Interviewer: The starting design is a nanobody against an Hpt domain-containing protein from Magnetococcales, with each chain numbered sequentially.

The target is: MTEEADTLQVHIDQELAEIIPSYLENRHKDILRLTDLLAKRDFETMRVLGHRMKGSGAGYGLEEVSHIGAAMEQAARNQQPEILSTLIQDLVRYLERLEIVYT

The nanobody is: QVQLVESGGGLVQAGDSLRLSCAASGRSSDFLYMGWFRQAPGKERERVASIYFLLDLPDYADSVKGRFTISRDNAKRTLYLQMNTLKPEDTAVYYCAARERYRSYYWGQGTQVTVSS

Folding the sequences together gives this model.
């Protein structure tokens, strides 16, 4: 990457290097599940997935995952499909920009 | 090793259309994202458009939304950018970029697009 205007560097403890790829892969799986759940209007399952993301992201230094998870839990509780669609896209964009630097 | 080769740039007049192509070659076929970035003289490189491969979901910078369309042909491993209603401020070197799971971007060499008044 020669220009950094569209990337987000996150510094993560090297001891986590073996588990971060699996954690991030599960977020991509969550994106697929959330997209399907939204099409089915299964807001309760979306709320549960949002709650899980809220609880896990910050522990890995991925604060934005927790923020999106919290917003998703709230929007799902309120049955707000347009907000949920935007939050799924926010997660896609975050993962696109994310660049992990192990320290 | 992955190689990205852009083509289709050129000199056009404001209001014209242009279509960029990016051919991907090499061993990897597990891209999660591909997209187009551009860099005008004296400016930082900016994302123009990208596709998230798991959902085939495009996303656009606000400055090109409604004018540019990103698409791909998986069989040919080719990414396209259809640029309509071009403006002088679209003048830049356009780079194709691809990202595998949690790796740095692969970059093409760039293709010049120049839009004259």
């Amino acid at each position: 990457m020669t220009e950094e205007a569209d990337t987000l560097q996150v510094h993560i403890d090297q001891e986590l290097a073996e588990i971060i790829p699996s954690y991030l892969e599960n977020r991509h799986k969550d994106i697929l599940r959330l997209t399907d759940l939204l099409a089915k209007r299964d807001f309760e399952t979306m709320r549960v997935l949002g709650h899980r993301m809220k609880g896990s992201g910050a522990g890995y230094g991925l604060e934005e995952v927790s923020h999106i998870g919290a917003a998703m839990e709230q929007a799902a509780r309120n049955q707000q499909p347009e907000i949920l669609s935007t939050l799924i896209q926010d997660l896609v964009r975050y993962l696109e920009r994310l660049e992990i630097v192990y320290t | 090793q992955v190689q990205l080769v852009e083509s289709g740039g050129g000199l056009v007049q404001a209001g014209d259309s242009l279509r960029l192509s990016c051919a991907a070659s090499g061993r990897s076929s597990d891209f999660l994202y591909m997209g187009w970035f551009r860099q005008a003289p004296g400016k930082e490189r900016e994302r123009v458009a990208s596709i998230y491969f798991l959902l085939d979901l495009p996303d656009y910078a606000d400055s090109v939304k409604g004018r540019f369309t990103i698409s791909r042909d998986n069989a040919k491993r080719t990414l396209y950018l259809q640029m309509n209603t071009l403006k002088p401020e679209d003048t830049a070197v356009y780079y194709c970029a691809a990202r595998e799971r949690y790796r740095s971007y692969y970059w093409g060499q760039g293709t010049q697009v120049t839009v004259s008044s």

How does it sit?

Designer: It lies across a mostly helical surface. Binder L32, Y33, Y52, L54 and Y102 gather around target H28, while binder L55 covers target I31, L32 and T35. Binder Y33, S50 and R99 hydrogen-bond to the region of target E96. Salt bridges join binder D59 to target R93 and binder R101 to target E25. These structures and all the outcomes are computed predictions, untested by experiment.

Interviewer: With that design as the reference, what does Y52D in CDR2 do?

Designer: Predicted affinity decreases sharply. The tyrosine hydrogen-bonds to target H28 and rests against H28, I31 and V92, whereas the mutant has no reliable placement. A short, charged aspartate probably cannot cover that largely nonpolar patch.

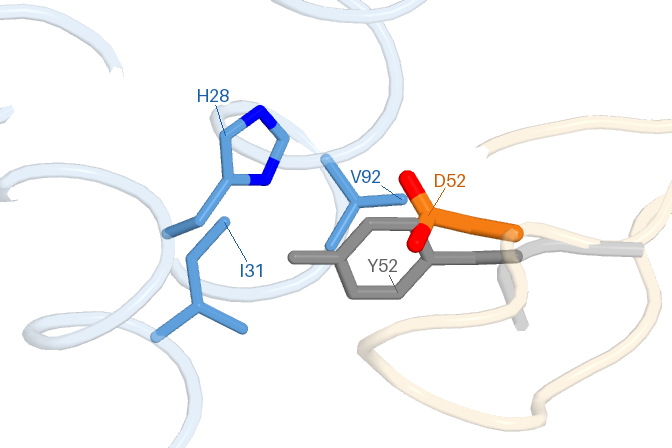
Y52D overlaid on the reference pose near target H28, I31 and V92, with the old side chain gray, the new one orange and target residues blue. In every panel, a dashed line is a polar contact in that particular model; a bond that most other predictions lack is treated as absent in the text.

Interviewer: And R99Y, in CDR3?

Designer: It is predicted to be very damaging. The arginine donates hydrogen bonds to the backbone of target E96 and L98, and with tyrosine the binding mode becomes uncertain. A flexible, positive side chain plausibly suits those carbonyls better than a rigid ring.

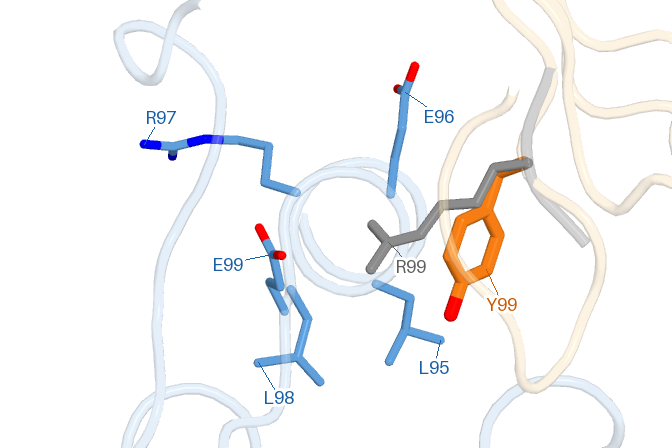
R99Y overlaid on the reference pose beside target L95 through E99.

Interviewer: What about S50N/S104V?

Designer: Predicted affinity decreases steeply, and no dependable pose emerges. In the reference, S50 in CDR2 hydrogen-bonds to target E96, while S104 in CDR3 only grazes target E99. Disturbing the hydrogen bond is a plausible cause, but the mutations cannot be separated here.

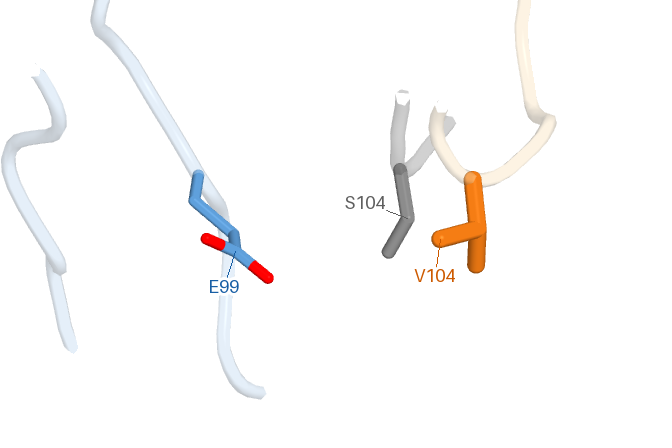
S104V overlaid on the reference pose near target E99.

Interviewer: How does Y33F/R101K fare?

Designer: The pair is predicted to be tolerated, with essentially no change, so the reference stays. In CDR1, F33 loses the hydroxyl's bonds to the backbone of target V92 and E96, but its ring lies against H28, V92, L95 and E96. In CDR3, K101 gives up the salt bridge to target E25. Those polar contacts seem dispensable in this setting.

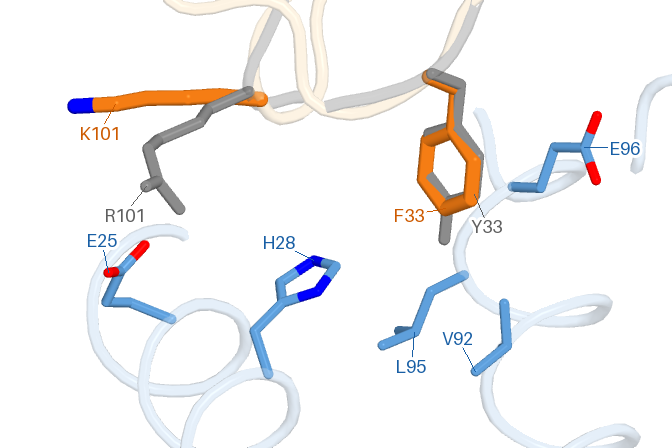
Y33F/R101K with target E25, H28, V92, L95 and E96.

Interviewer: What happens with Y52W/R101M?

Designer: This design is predicted to be highly damaging, and its placement is unclear. Tryptophan replaces the tyrosine bonded to target H28, and methionine removes the charge facing target E25. Since that salt bridge could be spared in the previous design, I suspect the larger ring, without being able to isolate it.

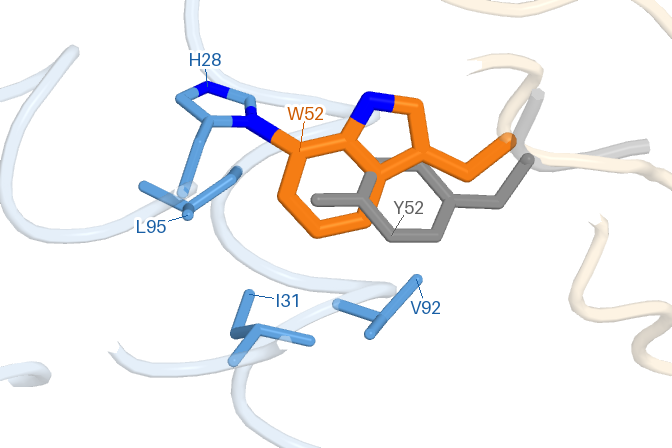
Y52W beside target H28, I31, V92 and L95.

Interviewer: And Y52I on its own?

Designer: There is a large decrease in predicted affinity, with no trustworthy pose. Isoleucine is nonpolar, like target I31 and V92, but lacks tyrosine's reach and cannot hydrogen-bond to target H28. Hydrophobicity alone appears insufficient.

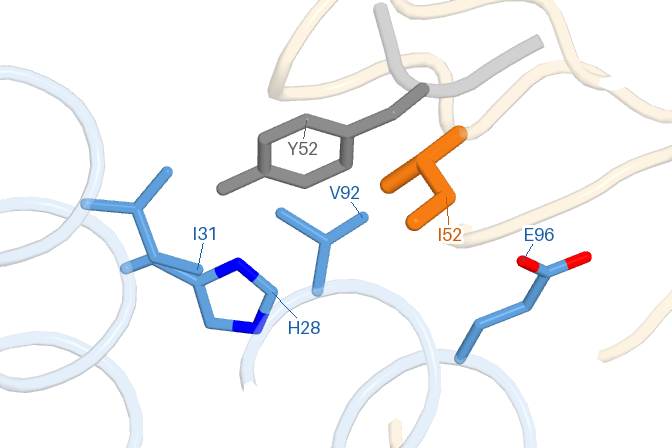
Y52I with target H28, I31, V92 and E96.

Interviewer: What does L54F do, nearby in CDR2?

Designer: It is predicted to be strongly damaging. Phenylalanine keeps leucine's contact with target H28 and adds target L32, but CDR3's contacts shift. Binder R101 and Y102 lose their polar links to target E25, while binder Y102, S104 and Y105 pick up target L98, E99 and D6, respectively. The extra bulk may unsettle the overall fit.

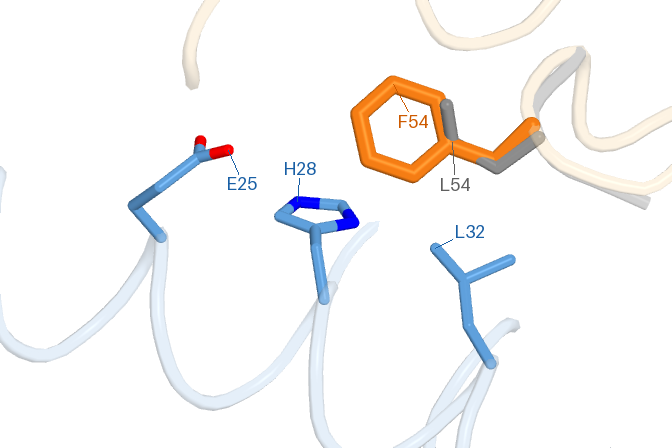
L54F near target E25, H28 and L32.

Interviewer: How about S50A?

Designer: Predicted affinity decreases greatly, and the complex has no convincing arrangement. Alanine simply removes the hydroxyl that bonds to target E96, which suggests this small polar contact matters a lot.

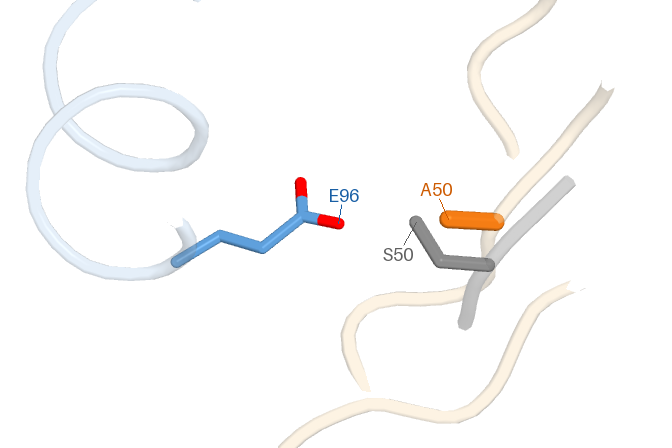
S50A beside target E96.

Interviewer: What comes of R99K/R101W?

Designer: The pair is predicted to be advantageous and becomes the reference. K99 keeps the bond to the backbone of target L98 and leans on E96. W101 trades the salt bridge for packing against target E25 and H28. Binder Y105 now packs against and hydrogen-bonds to target E96, while binder Y102 loses its bonds to E25. Broader packing may help, though neither mutation can take the credit alone.

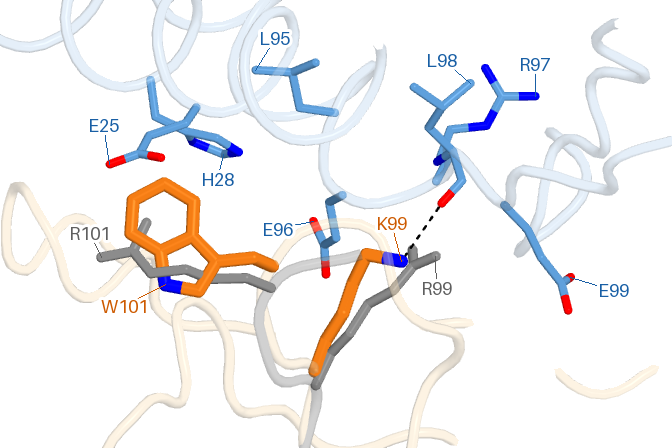
R99K/R101W with target E25, H28 and L95 through E99.

Interviewer: On that background, what about Y33F/L57I?

Designer: Predicted affinity decreases substantially. F33 again keeps its packing and loses its backbone bonds. In CDR2, L57 only brushes target Q89, and I57 makes no lasting contact. Binder Y105 also stops packing against target E96. Y33F was tolerated in an earlier pair, so either L57I is costly or the hydroxyl matters more with this CDR3.

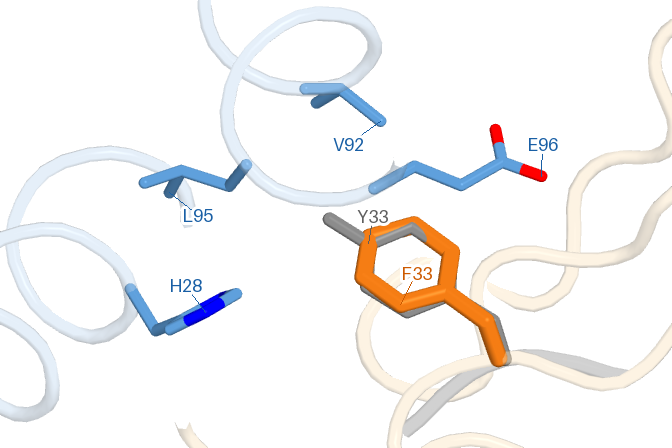
Y33F with target H28, V92, L95 and E96.

Interviewer: And Y33N?

Designer: That is predicted to be severely damaging, leaving the pose unresolved. Asparagine can hydrogen-bond, but it is probably too small to replace a ring spanning target H28, L95 and E96.

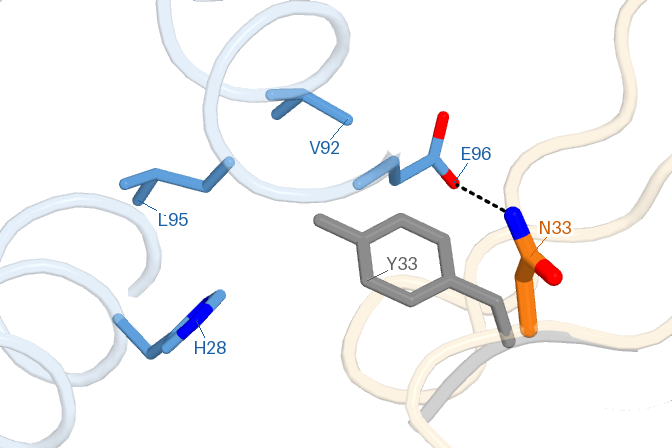
Y33N near target H28, V92, L95 and E96.

Interviewer: What does E100N do in CDR3?

Designer: Predicted affinity increases, and this design is the new reference. Neither side chain touches the target consistently, so direct contacts don't explain it. Elsewhere, binder W101 gains hydrogen bonds to target H28 and the backbone of P21, and framework R47 packs against target D6. Removing a negative charge may settle the loop or ease repulsion from an acidic target.

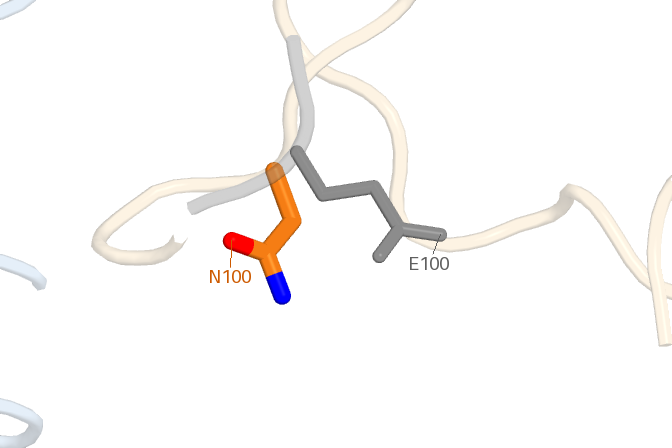
E100N, with no target residue close enough to be drawn.

Interviewer: How does L32I/L55A/W101R do?

Designer: The combination is predicted to be very damaging. Binder I32 only skims target H28, where leucine packed. A55 keeps target T35 but loses I31. R101 just grazes target E25, giving up tryptophan's contacts with P21 and H28. Binder S50 also loses its bond to target E96, and R47 its hold on D6. All three sites lose contact, so the cost may be shared.

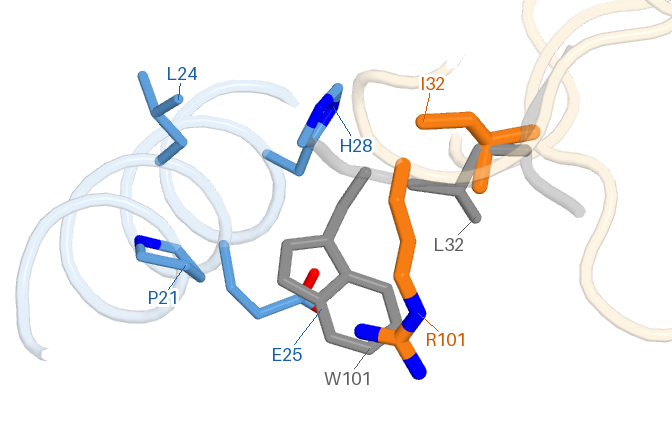
W101R and L32I near target P21, L24, E25 and H28.

Interviewer: What about Y33W/S50A/Y105A?

Designer: Predicted affinity decreases heavily, and no clear pose remains. All three original residues contact target E96. S50A was already very damaging alone and could be enough, so this says little about the other two.

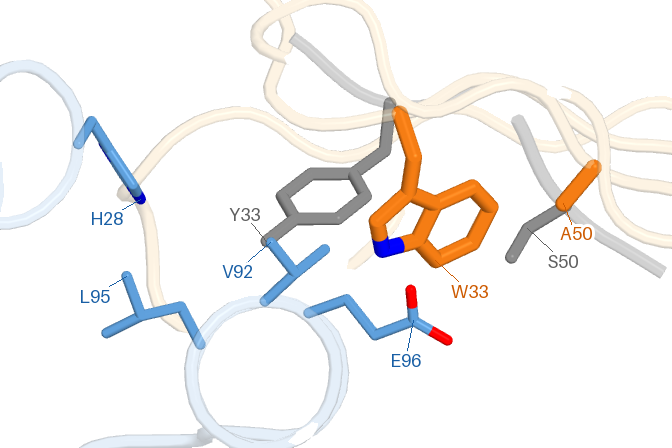
Y33W and S50A with target H28, V92, L95 and E96.

Interviewer: And L32A, in the binder's CDR1?

Designer: It is predicted to be damaging, though less drastically. Alanine hardly reaches target H28, and binder W101 loses its bond to the backbone of target P21. Leucine's length and shape probably help enclose the histidine.

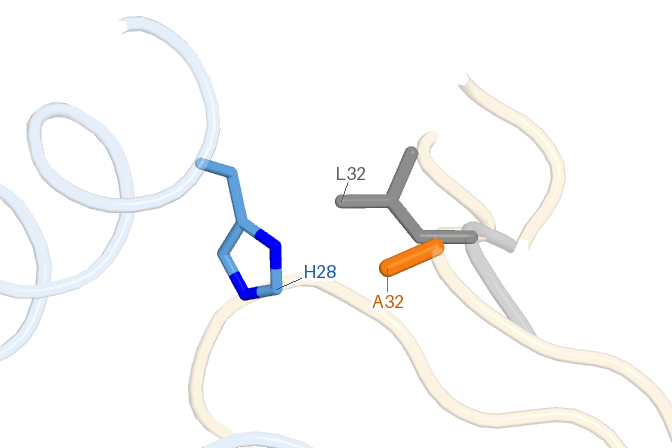
Binder mutation L32A beside target H28.

Interviewer: What is the outcome for Y33H/P58K/W101T?

Designer: A large decrease in predicted affinity. Of tyrosine's contacts, H33 retains only the packing against target E96. Position 58 has no stable contact either way. T101 lies against target L24, E25 and H28 but lacks tryptophan's hydrogen bonds. Binder S104 gains a bond to target E99, while binder Y102 and Y105 lose packing. The diminished contact at 33 is a likely contributor, though it is not isolated.

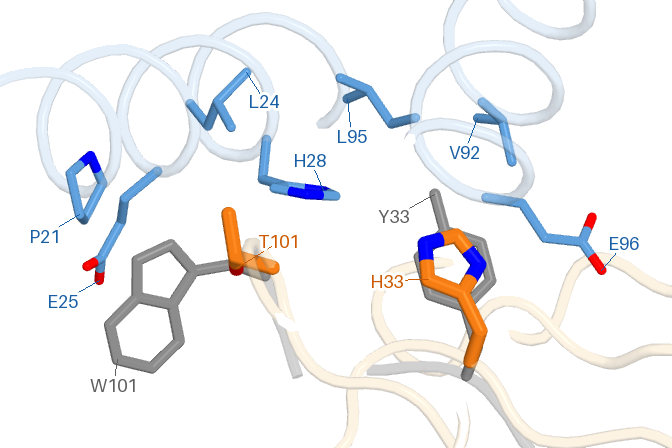
W101T and Y33H with target P21, L24, E25, H28, V92, L95 and E96.

Interviewer: What happens with W101V/R103G/Y105R?

Designer: This set is predicted to be advantageous and takes over as the reference. V101 packs only against target E25, and G103 brushes target L24 where arginine had no steady partner. R105 exchanges tyrosine's contacts with target E96 for a bond to its backbone and a salt bridge to target E99. Binder K99 adds bonds to the backbone of target L95 and E96, while binder Y102 leaves target L24. Better anchoring at this acidic edge may outweigh the lost tryptophan, but the three mutations act together.

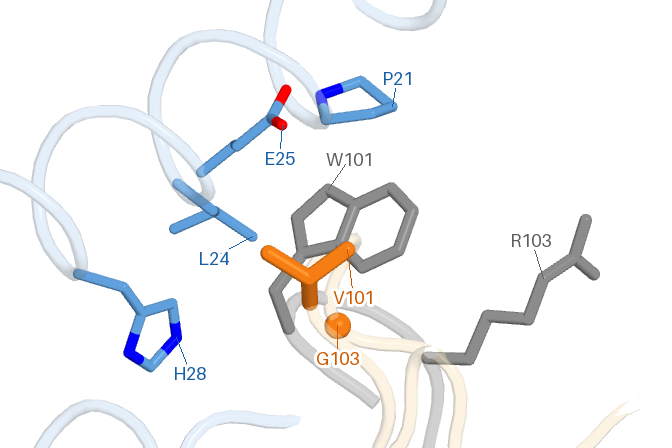
W101V and R103G near target P21, L24, E25 and H28.

Interviewer: And Y52F/Y102S/R105F?

Designer: Predicted affinity decreases sharply, with no credible placement. The design removes the hydroxyl bonded to target H28, the ring resting on target P21 and the charge paired with target E99. Any of these losses could contribute.

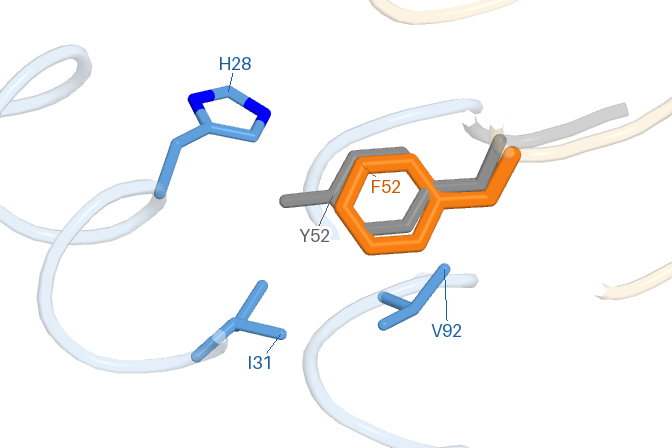
Y52F with target H28, I31 and V92.

Interviewer: Which design is best overall?

Designer: The one carrying R99K/E100N/R101V/R103G/Y105R, all in CDR3. Its predicted affinity is far above that of the start, and its interface is modelled with confidence.

Its sequence is: QVQLVESGGGLVQAGDSLRLSCAASGRSSDFLYMGWFRQAPGKERERVASIYFLLDLPDYADSVKGRFTISRDNAKRTLYLQMNTLKPEDTAVYYCAAKNVYGSRYWGQGTQVTVSS

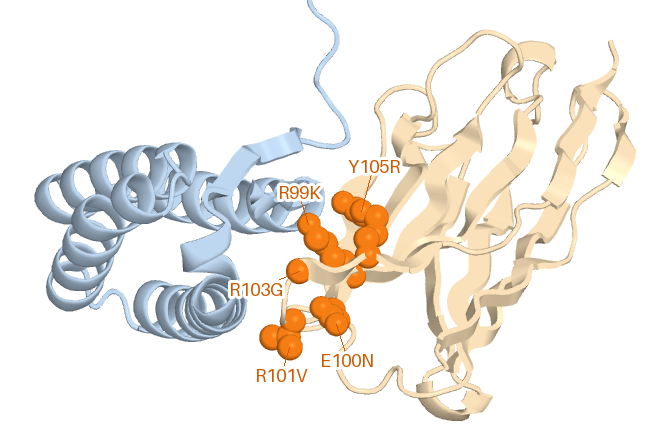
The whole final complex, with the target pale blue, the binder pale orange and side chains that differ from the start shown as orange spheres.

Interviewer: So what does this target want from a binder?

Designer: The predictions favor close packing around target H28 and the neighboring nonpolar patch, supplied by binder Y33, Y52 and leucines at 32, 54 and 55. Every design that replaces Y52 does much worse. Position 33 seems to need a ring, with tyrosine the safest and phenylalanine tolerated in one setting.

Around target E96, they favor the small hydroxyl of binder S50 and flexible, positive side chains at binder 99 and 105, which reach the target's backbone and its E99. Neutral asparagine is preferred to glutamate at binder 100. Position 101 is more adaptable and need not form a salt bridge. Binder D59 keeps its pairing with target R93, though no mutation tests it.

The predictions argue against shrinking binder 32 or 33, enlarging 54 to phenylalanine, removing the hydroxyl at 50, or putting tyrosine at 99.